Nanobody variants against a GYD domain-containing protein

The target was a GYD domain-containing protein from Alphaproteobacteria.

Target sequence: MYATSADWSFDSKPDFPDLDNFIANLKAAGAINWHYVMTSETTARTMIVWPDKETAHKALSMVRDDAEATTAQKITSTCEGEIVAGF

Starting nanobody sequence: QLQLVESGGGLVQAGGSMRLSCAASGTDIIFEMGWHRQAPGKQRELVAKIRWFGSYYDDSVKGRFTISRDNTKNTVYLQMNSLKVEDTAVYYCAAILLSNPDYYYWGQGTQVTVSS

Backbone model:
Amino acid sequence: MYATSADWSFDSKPDFPDLDNFIANLKAAGAINWHYVMTSETTARTMIVWPDKETAHKALSMVRDDAEATTAQKITSTCEGEIVAGF
Amino acid sequence: QLQLVESGGGLVQAGGSMRLSCAASGTDIIFEMGWHRQAPGKQRELVAKIRWFGSYYDDSVKGRFTISRDNTKNTVYLQMNSLKVEDTAVYYCAAILLSNPDYYYWGQGTQVTVSS
Repeated sequence: MYATSADWSFDSKPDFPDLDNFIANLKAAGAINWHYVMTSETTARTMIVWPDKETAHKALSMVRDDAEATTAQKITSTCEGEIVAGF
Repeated sequence: QLQLVESGGGLVQAGGSMRLSCAASGTDIIFEMGWHRQAPGKQRELVAKIRWFGSYYDDSVKGRFTISRDNTKNTVYLQMNSLKVEDTAVYYCAAILLSNPDYYYWGQGTQVTVSS
């Protein structure tokens, strides 16, 4: 399994009026889970688990570009890697 | 391969309402669905689109048209309210697949005619 993460910054907490639609599409694209974590009043971290790197890379670029264009958030860093331990 | 089937067009009086539907068939993950329109002698223009995070509307239809999506049926709808004669056009459903982001798939188009 493979994990991807992004750190986001914004001026104020973003509004996600179509969140249910986003979650349904992310699941259909093969994501096993997705978490959006407020790390401060102006920052957040997203974390996604995927079955493999190929599945993650098919979706990630378009989803990140759409989020930056639509939600008034900017990516400040990313991290990804193979999951070697967990439950 | 993606197939798009539009329905719902026709004739309506100015000030009236109409709902267009577009059903997508195929196994690929759809990233964007939307509606473009082409009036006689004009270029095809974007009307509304829906992506994973939200929707976009052309300024000429904002507040009058609403795009929505039923993910269980892979179907997009365009609710058109307060219709004007200048809304008369062929309306085309369009989609972008997650796997092929530079290619638009198009429906056959449905005529919408708004009479005064």

All structures and binding outcomes here were predicted by modelling the target and binder together, and none was measured.

1. F31Y+R51K changed two binder residues: F31 in CDR1, which lay against target M62, V63 and D66, and R51 in CDR2, which touched target D66 and had a backbone hydrogen bond with target N21. The pair was predicted to be harmful, so the start remained the running best. The variant could not be placed reliably, and neither conservative mutation could be singled out.

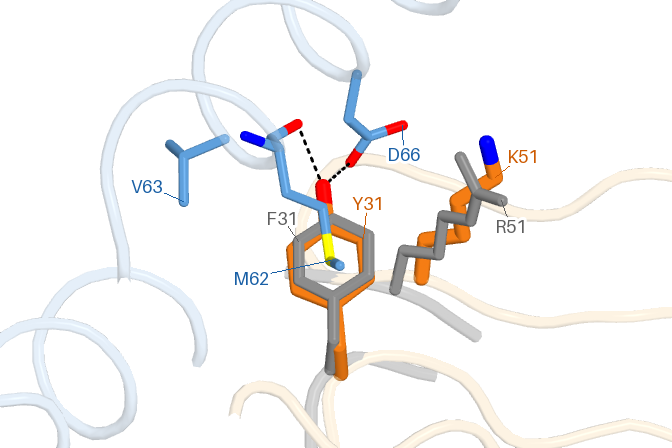
F31Y+R51K near target M62, V63 and D66, with old side chains in gray, new ones in orange and target residues in blue. These views use one predicted model apiece and draw its polar contacts as dashes; only those that persist from model to model count as bonds in the text.

2. F53L replaced a CDR2 ring that contacted target F16, F22, V63, D66, A67 and T71. By the model, this variant was more likely to bind, and it became the running best. L53 kept target F22, D66 and A67 and the backbone hydrogen bond to D66, while binder framework residue R69 gained a salt bridge with target D18. The smaller hydrophobic side chain may have let the nanobody settle more favorably.

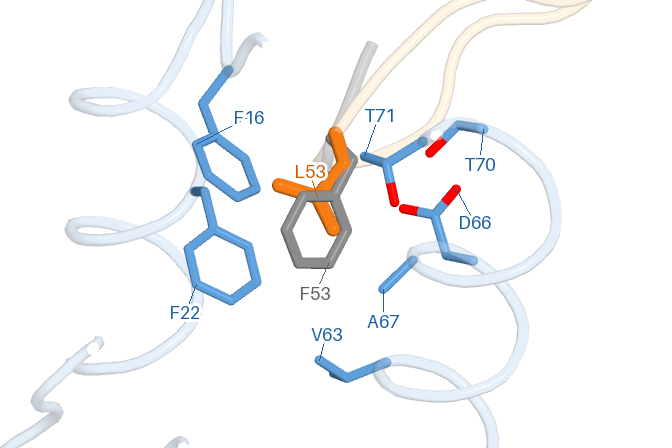
F53L among target F16, F22, V63, D66, A67, T70 and T71.

3. I29M+R51H altered I29 in CDR1, which rested on target A28 and A29, and R51, which rested on target D66. The variant was predicted to be far less likely to bind and was dropped. With no dependable pose, the loss could not be traced to either site.

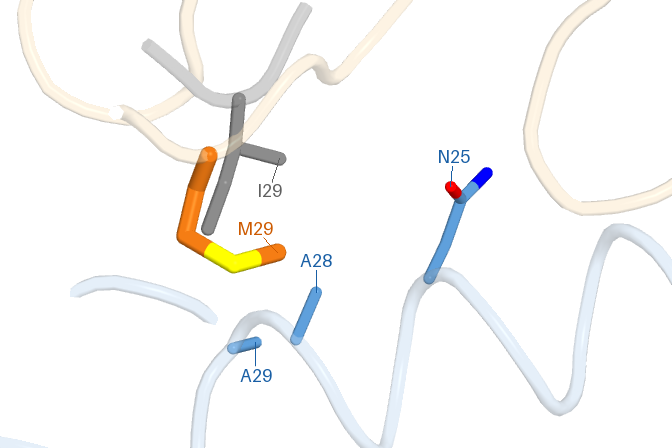
I29M beside target N25, A28 and A29.

4. W52S+Y56S replaced two CDR2 aromatics. W52 contacted target F22, N25, L26 and V63 and had backbone hydrogen bonds with N21 and D66, whereas Y56 had no lasting contact. The model rated the pair very harmful, and the running best stood. No convincing complex emerged, but losing the broad tryptophan surface was the likelier cause.

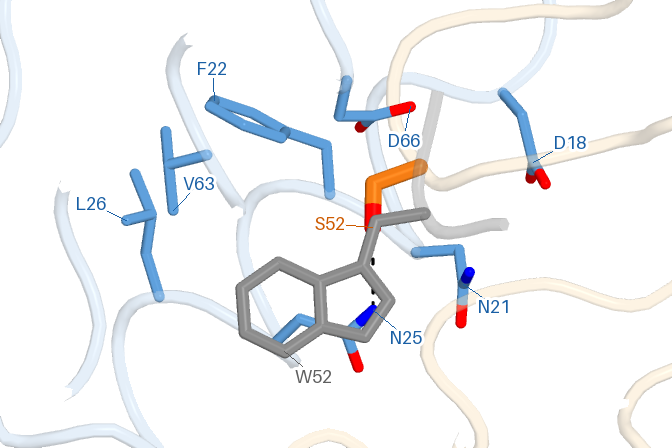
W52S with target N21, F22, N25, L26, V63 and D66.

5. Y56T+L97I changed Y56, which had no consistent target partner, and L97 in CDR3, which only grazed target M62. The mutations were predicted to be harmless but brought no gain and were not kept. Both new residues behaved like the old ones, although binder I29 lost contact with target A29. These positions probably mattered little to the interface.

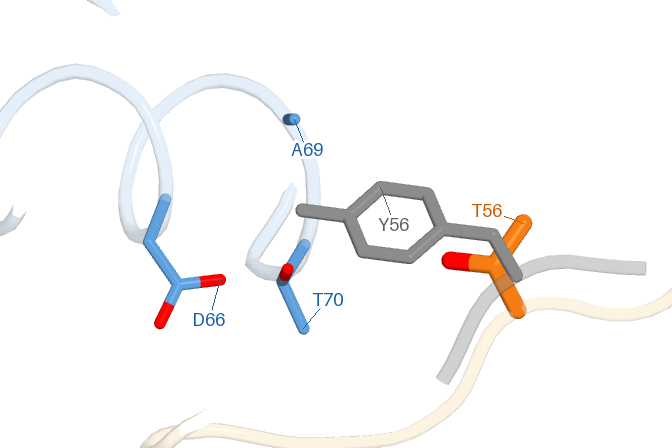
Y56T and target D66, A69 and T70.

6. R51H+L53T changed R51, next to target D66, and L53, which lay on target F22, D66 and A67. Binding was far less likely by the model, and the running best was unchanged. The binder's placement was uncertain. Both variants containing R51H fared badly, which cast suspicion on it, but the smaller, polar threonine may also have suited the hydrophobic patch poorly.

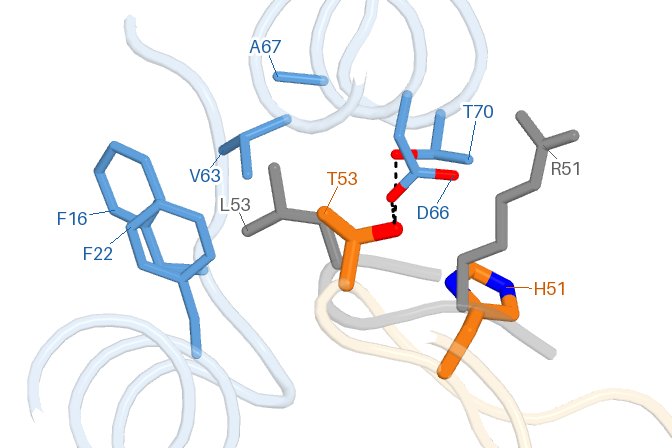
R51H+L53T near target F22, V63, D66 and A67.

7. I29L+L98Y changed I29, on target A28 and A29, and L98 in CDR3, on target A59 and M62. The pair was predicted to be helpful and entered the running best. L29 added target N25, while Y98 added target A29 and K58 and a hydrogen bond to the A59 backbone. Binder S99 gained a backbone hydrogen bond with target K58, and binder W52 traded target L26 for A29. Broader contact across the helices may explain the gain, though neither mutation was tested alone.

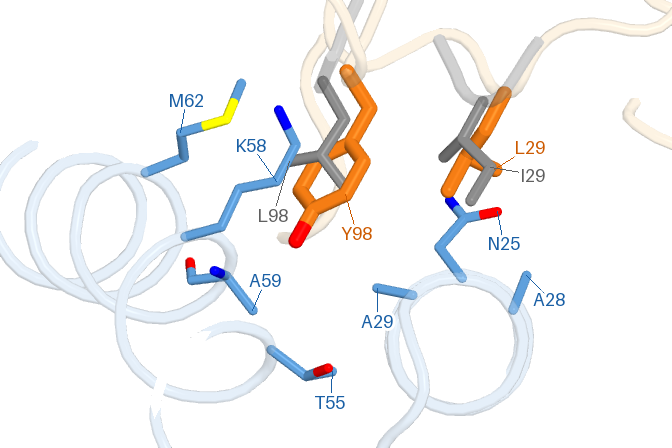
I29L+L98Y with target N25, A28, A29, K58, A59 and M62.

8. R51D reversed the charge of the binder residue lying against target D66. This single mutation was predicted to be very harmful and was discarded. No reliable pose was obtained, but aspartate would plausibly be repelled by D66. Arginine's shape might matter too, since the earlier lysine variant also lost ground, albeit with a second mutation.

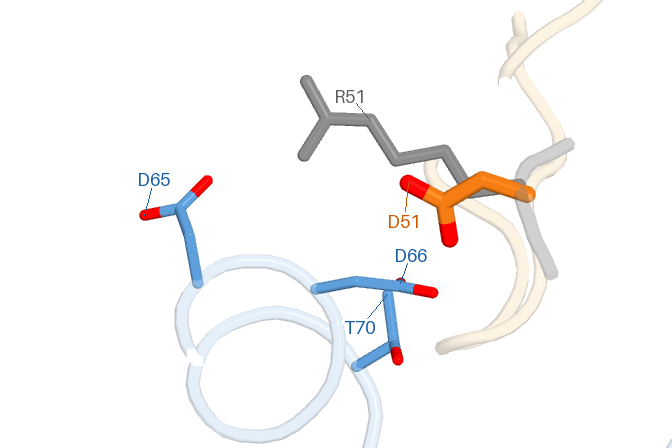
R51D laid onto the earlier design's pose, near target D65, D66 and T70.

9. F31E replaced the CDR1 ring that covered target M62 and D66. The model made this variant far less likely to bind, so F31 stayed. Although the complex could not be modelled with confidence, glutamate probably sacrificed hydrophobic packing on the methionine and brought a negative charge close to the aspartate.

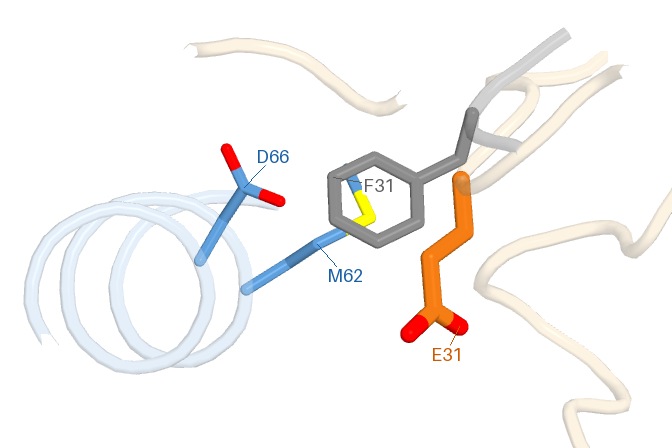
F31E beside target M62 and D66.

10. G54Y+S99A changed G54 in CDR2, which brushed target D66 and T70, and S99 in CDR3, which had a backbone hydrogen bond with target K58. Together they were predicted to be very harmful, and neither was kept. The model found no settled arrangement. Tyrosine may have crowded the target helix or distorted a turn that needed glycine, though a contribution from S99A was not excluded.

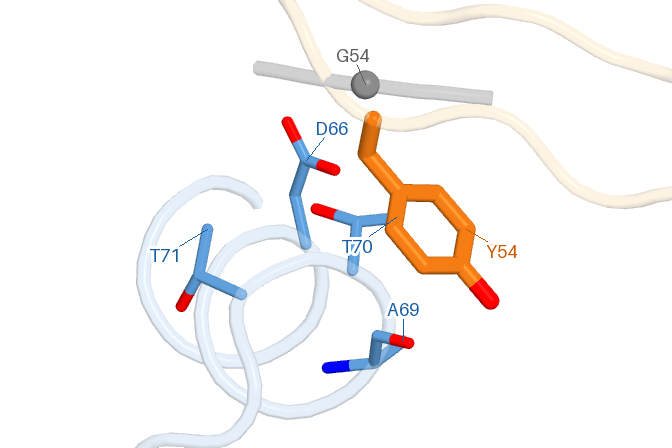
G54Y laid onto the earlier design's pose, near target D66, A69, T70 and T71.

11. W52N replaced the tryptophan that spanned target F22, N25, A29 and V63 and had a backbone hydrogen bond with D66. By the model, binding became far less likely, and W52 was retained. The new contacts could not be established, but a short polar side chain presumably could not cover this largely hydrophobic surface.

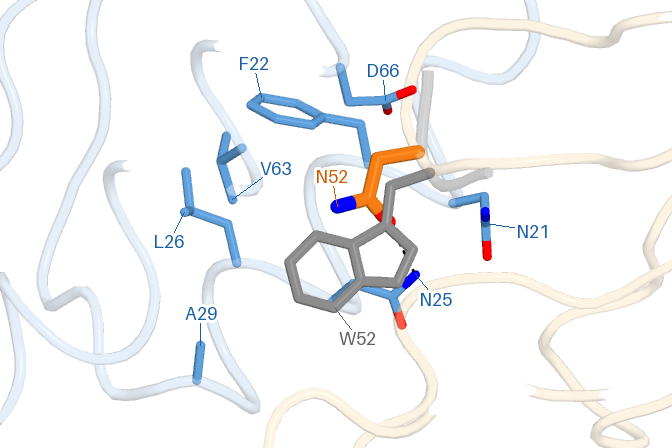
W52N among target F22, N25, L26, A29, V63 and D66.

12. F31N+G54N put asparagine in place of F31, on target M62 and D66, and G54, in slight contact with target D66 and T70. The predicted harm was large, and the running best held. No trustworthy pose resulted. Losing the ring, adding a side chain at the glycine, or both could have been responsible.

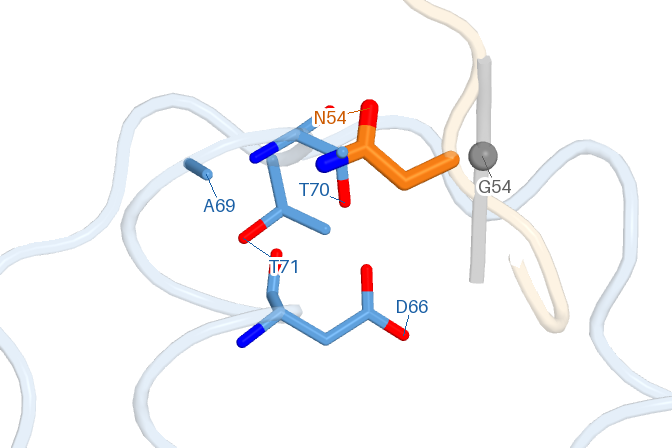
G54N laid onto the earlier design's pose, with target D66, A69, T70 and T71.

13. L29T+W52L changed L29, on target N25, A28 and A29, and W52, on target F22, N25, A29 and V63. This variant was far less likely to bind, by the model, and was set aside. Its binding geometry was unresolved. Alongside the serine and asparagine variants, it suggested that position 52 needed a large ring beyond mere hydrophobicity, although L29T may have shared the blame.

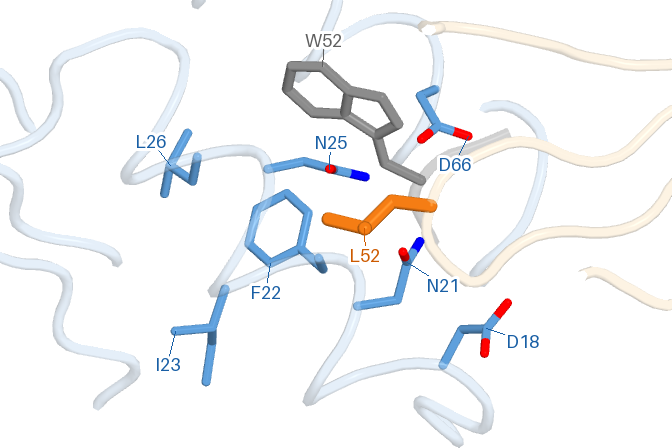
W52L laid onto the earlier design's pose, near target N21, F22, N25, L26 and D66.

14. Y98V+S99G changed adjacent CDR3 residues. Y98 touched target A29, K58, A59 and M62 and hydrogen-bonded to the A59 backbone, while S99 had a backbone hydrogen bond with target K58. The pair was predicted to be helpful and was carried forward. V98 kept only target K58 and A59, and G99 bonded to K58 backbone to backbone. Binder F31, W52 and L53 picked up target V63, L26 and T70, respectively, while binder W52 lost target A29 and binder N71 lost target N21. A trimmer, more flexible CDR3 may have let the other loops seat better.

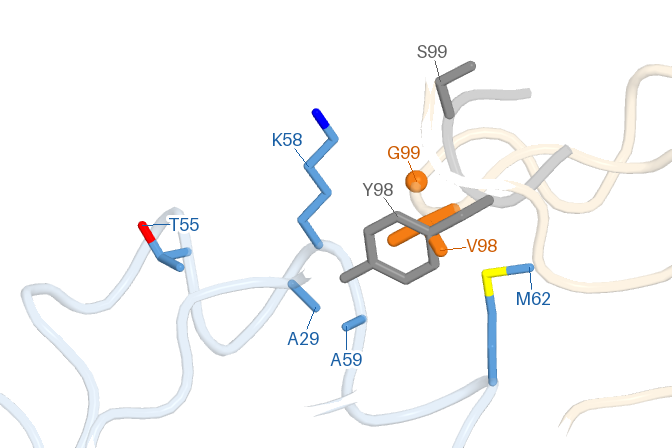
Y98V+S99G with target A29, T55, K58, A59 and M62.

15. I30L+G99D changed I30 in CDR1, which skimmed target N25, and G99, whose backbone bonded to that of target K58. The model judged the variant less likely to bind, and it was not kept. D99 formed a salt bridge with K58 instead, and L30 had no persistent contact. Binder V98 gained target M62, but binder F31 lost target V63. An exposed salt bridge may have been poor compensation for the backbone bond, though the effect of I30L was not separated.

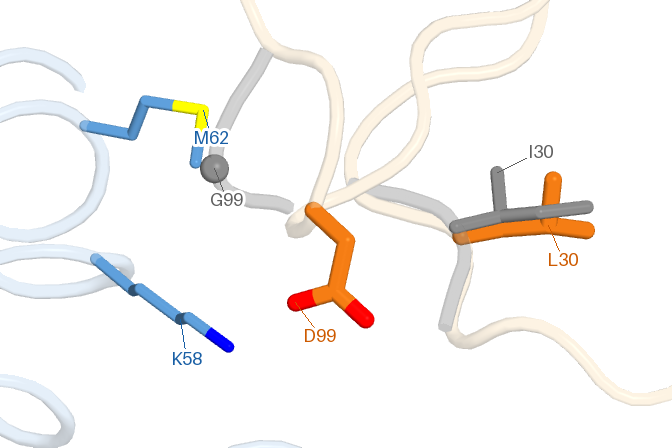
I30L+G99D with target K58 and M62.

16. V98A shortened the side chain that sat on target K58 and A59. It was predicted to be harmful, leaving the running best in place. A98 made only glancing contact with target K58, A59 and M62, so alanine was probably too small to pack against the helix.

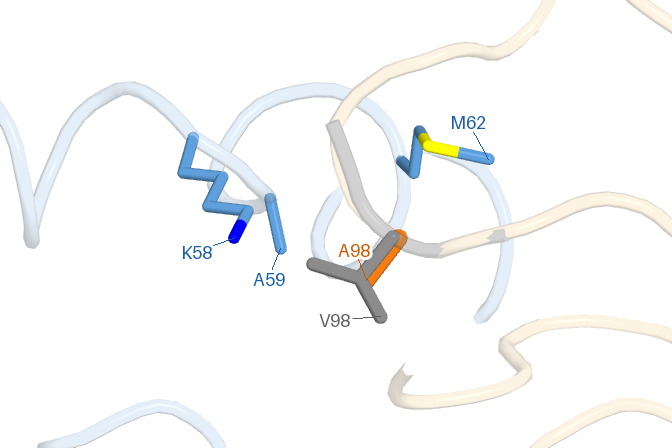
V98A beside target K58, A59 and M62.

The best design overall was variant 14, which carried I29L+F53L+L98V+S99G relative to the start. By the model, it was far more likely to bind than the start, and its interface was predicted with moderate confidence.

Final sequence: QLQLVESGGGLVQAGGSMRLSCAASGTDLIFEMGWHRQAPGKQRELVAKIRWLGSYYDDSVKGRFTISRDNTKNTVYLQMNSLKVEDTAVYYCAAILVGNPDYYYWGQGTQVTVSS

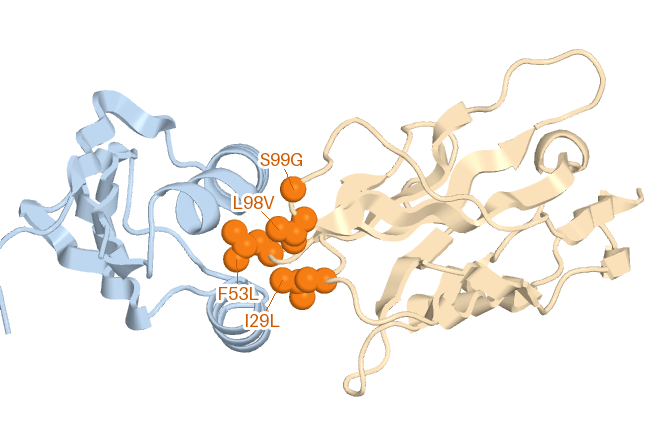
The whole final complex, with the target in pale blue, the binder in pale orange and side chains that differ from the start as orange spheres.

Against this target, the predictions favored a hydrophobic center built from binder W52 on target F22, N25, L26 and V63, binder F31 on target M62, V63 and D66, and leucine rather than phenylalanine at binder position 53. They also favored keeping binder R51 beside target D66, and binder R69 supplied a modelled salt bridge to target D18. At the edges, the preferred design had leucine at 29 against target A28 and A29, and valine at 98 with glycine at 99 against target K58 and A59, though these arrived in paired mutations.

The predictions argued against acidic residues at binder positions 31 and 51, a smaller side chain at 52 and alanine at 98. With less certainty, because the mutations came in pairs, they also argued against other replacements of F31 or R51, a side chain at G54 and aspartate at 99.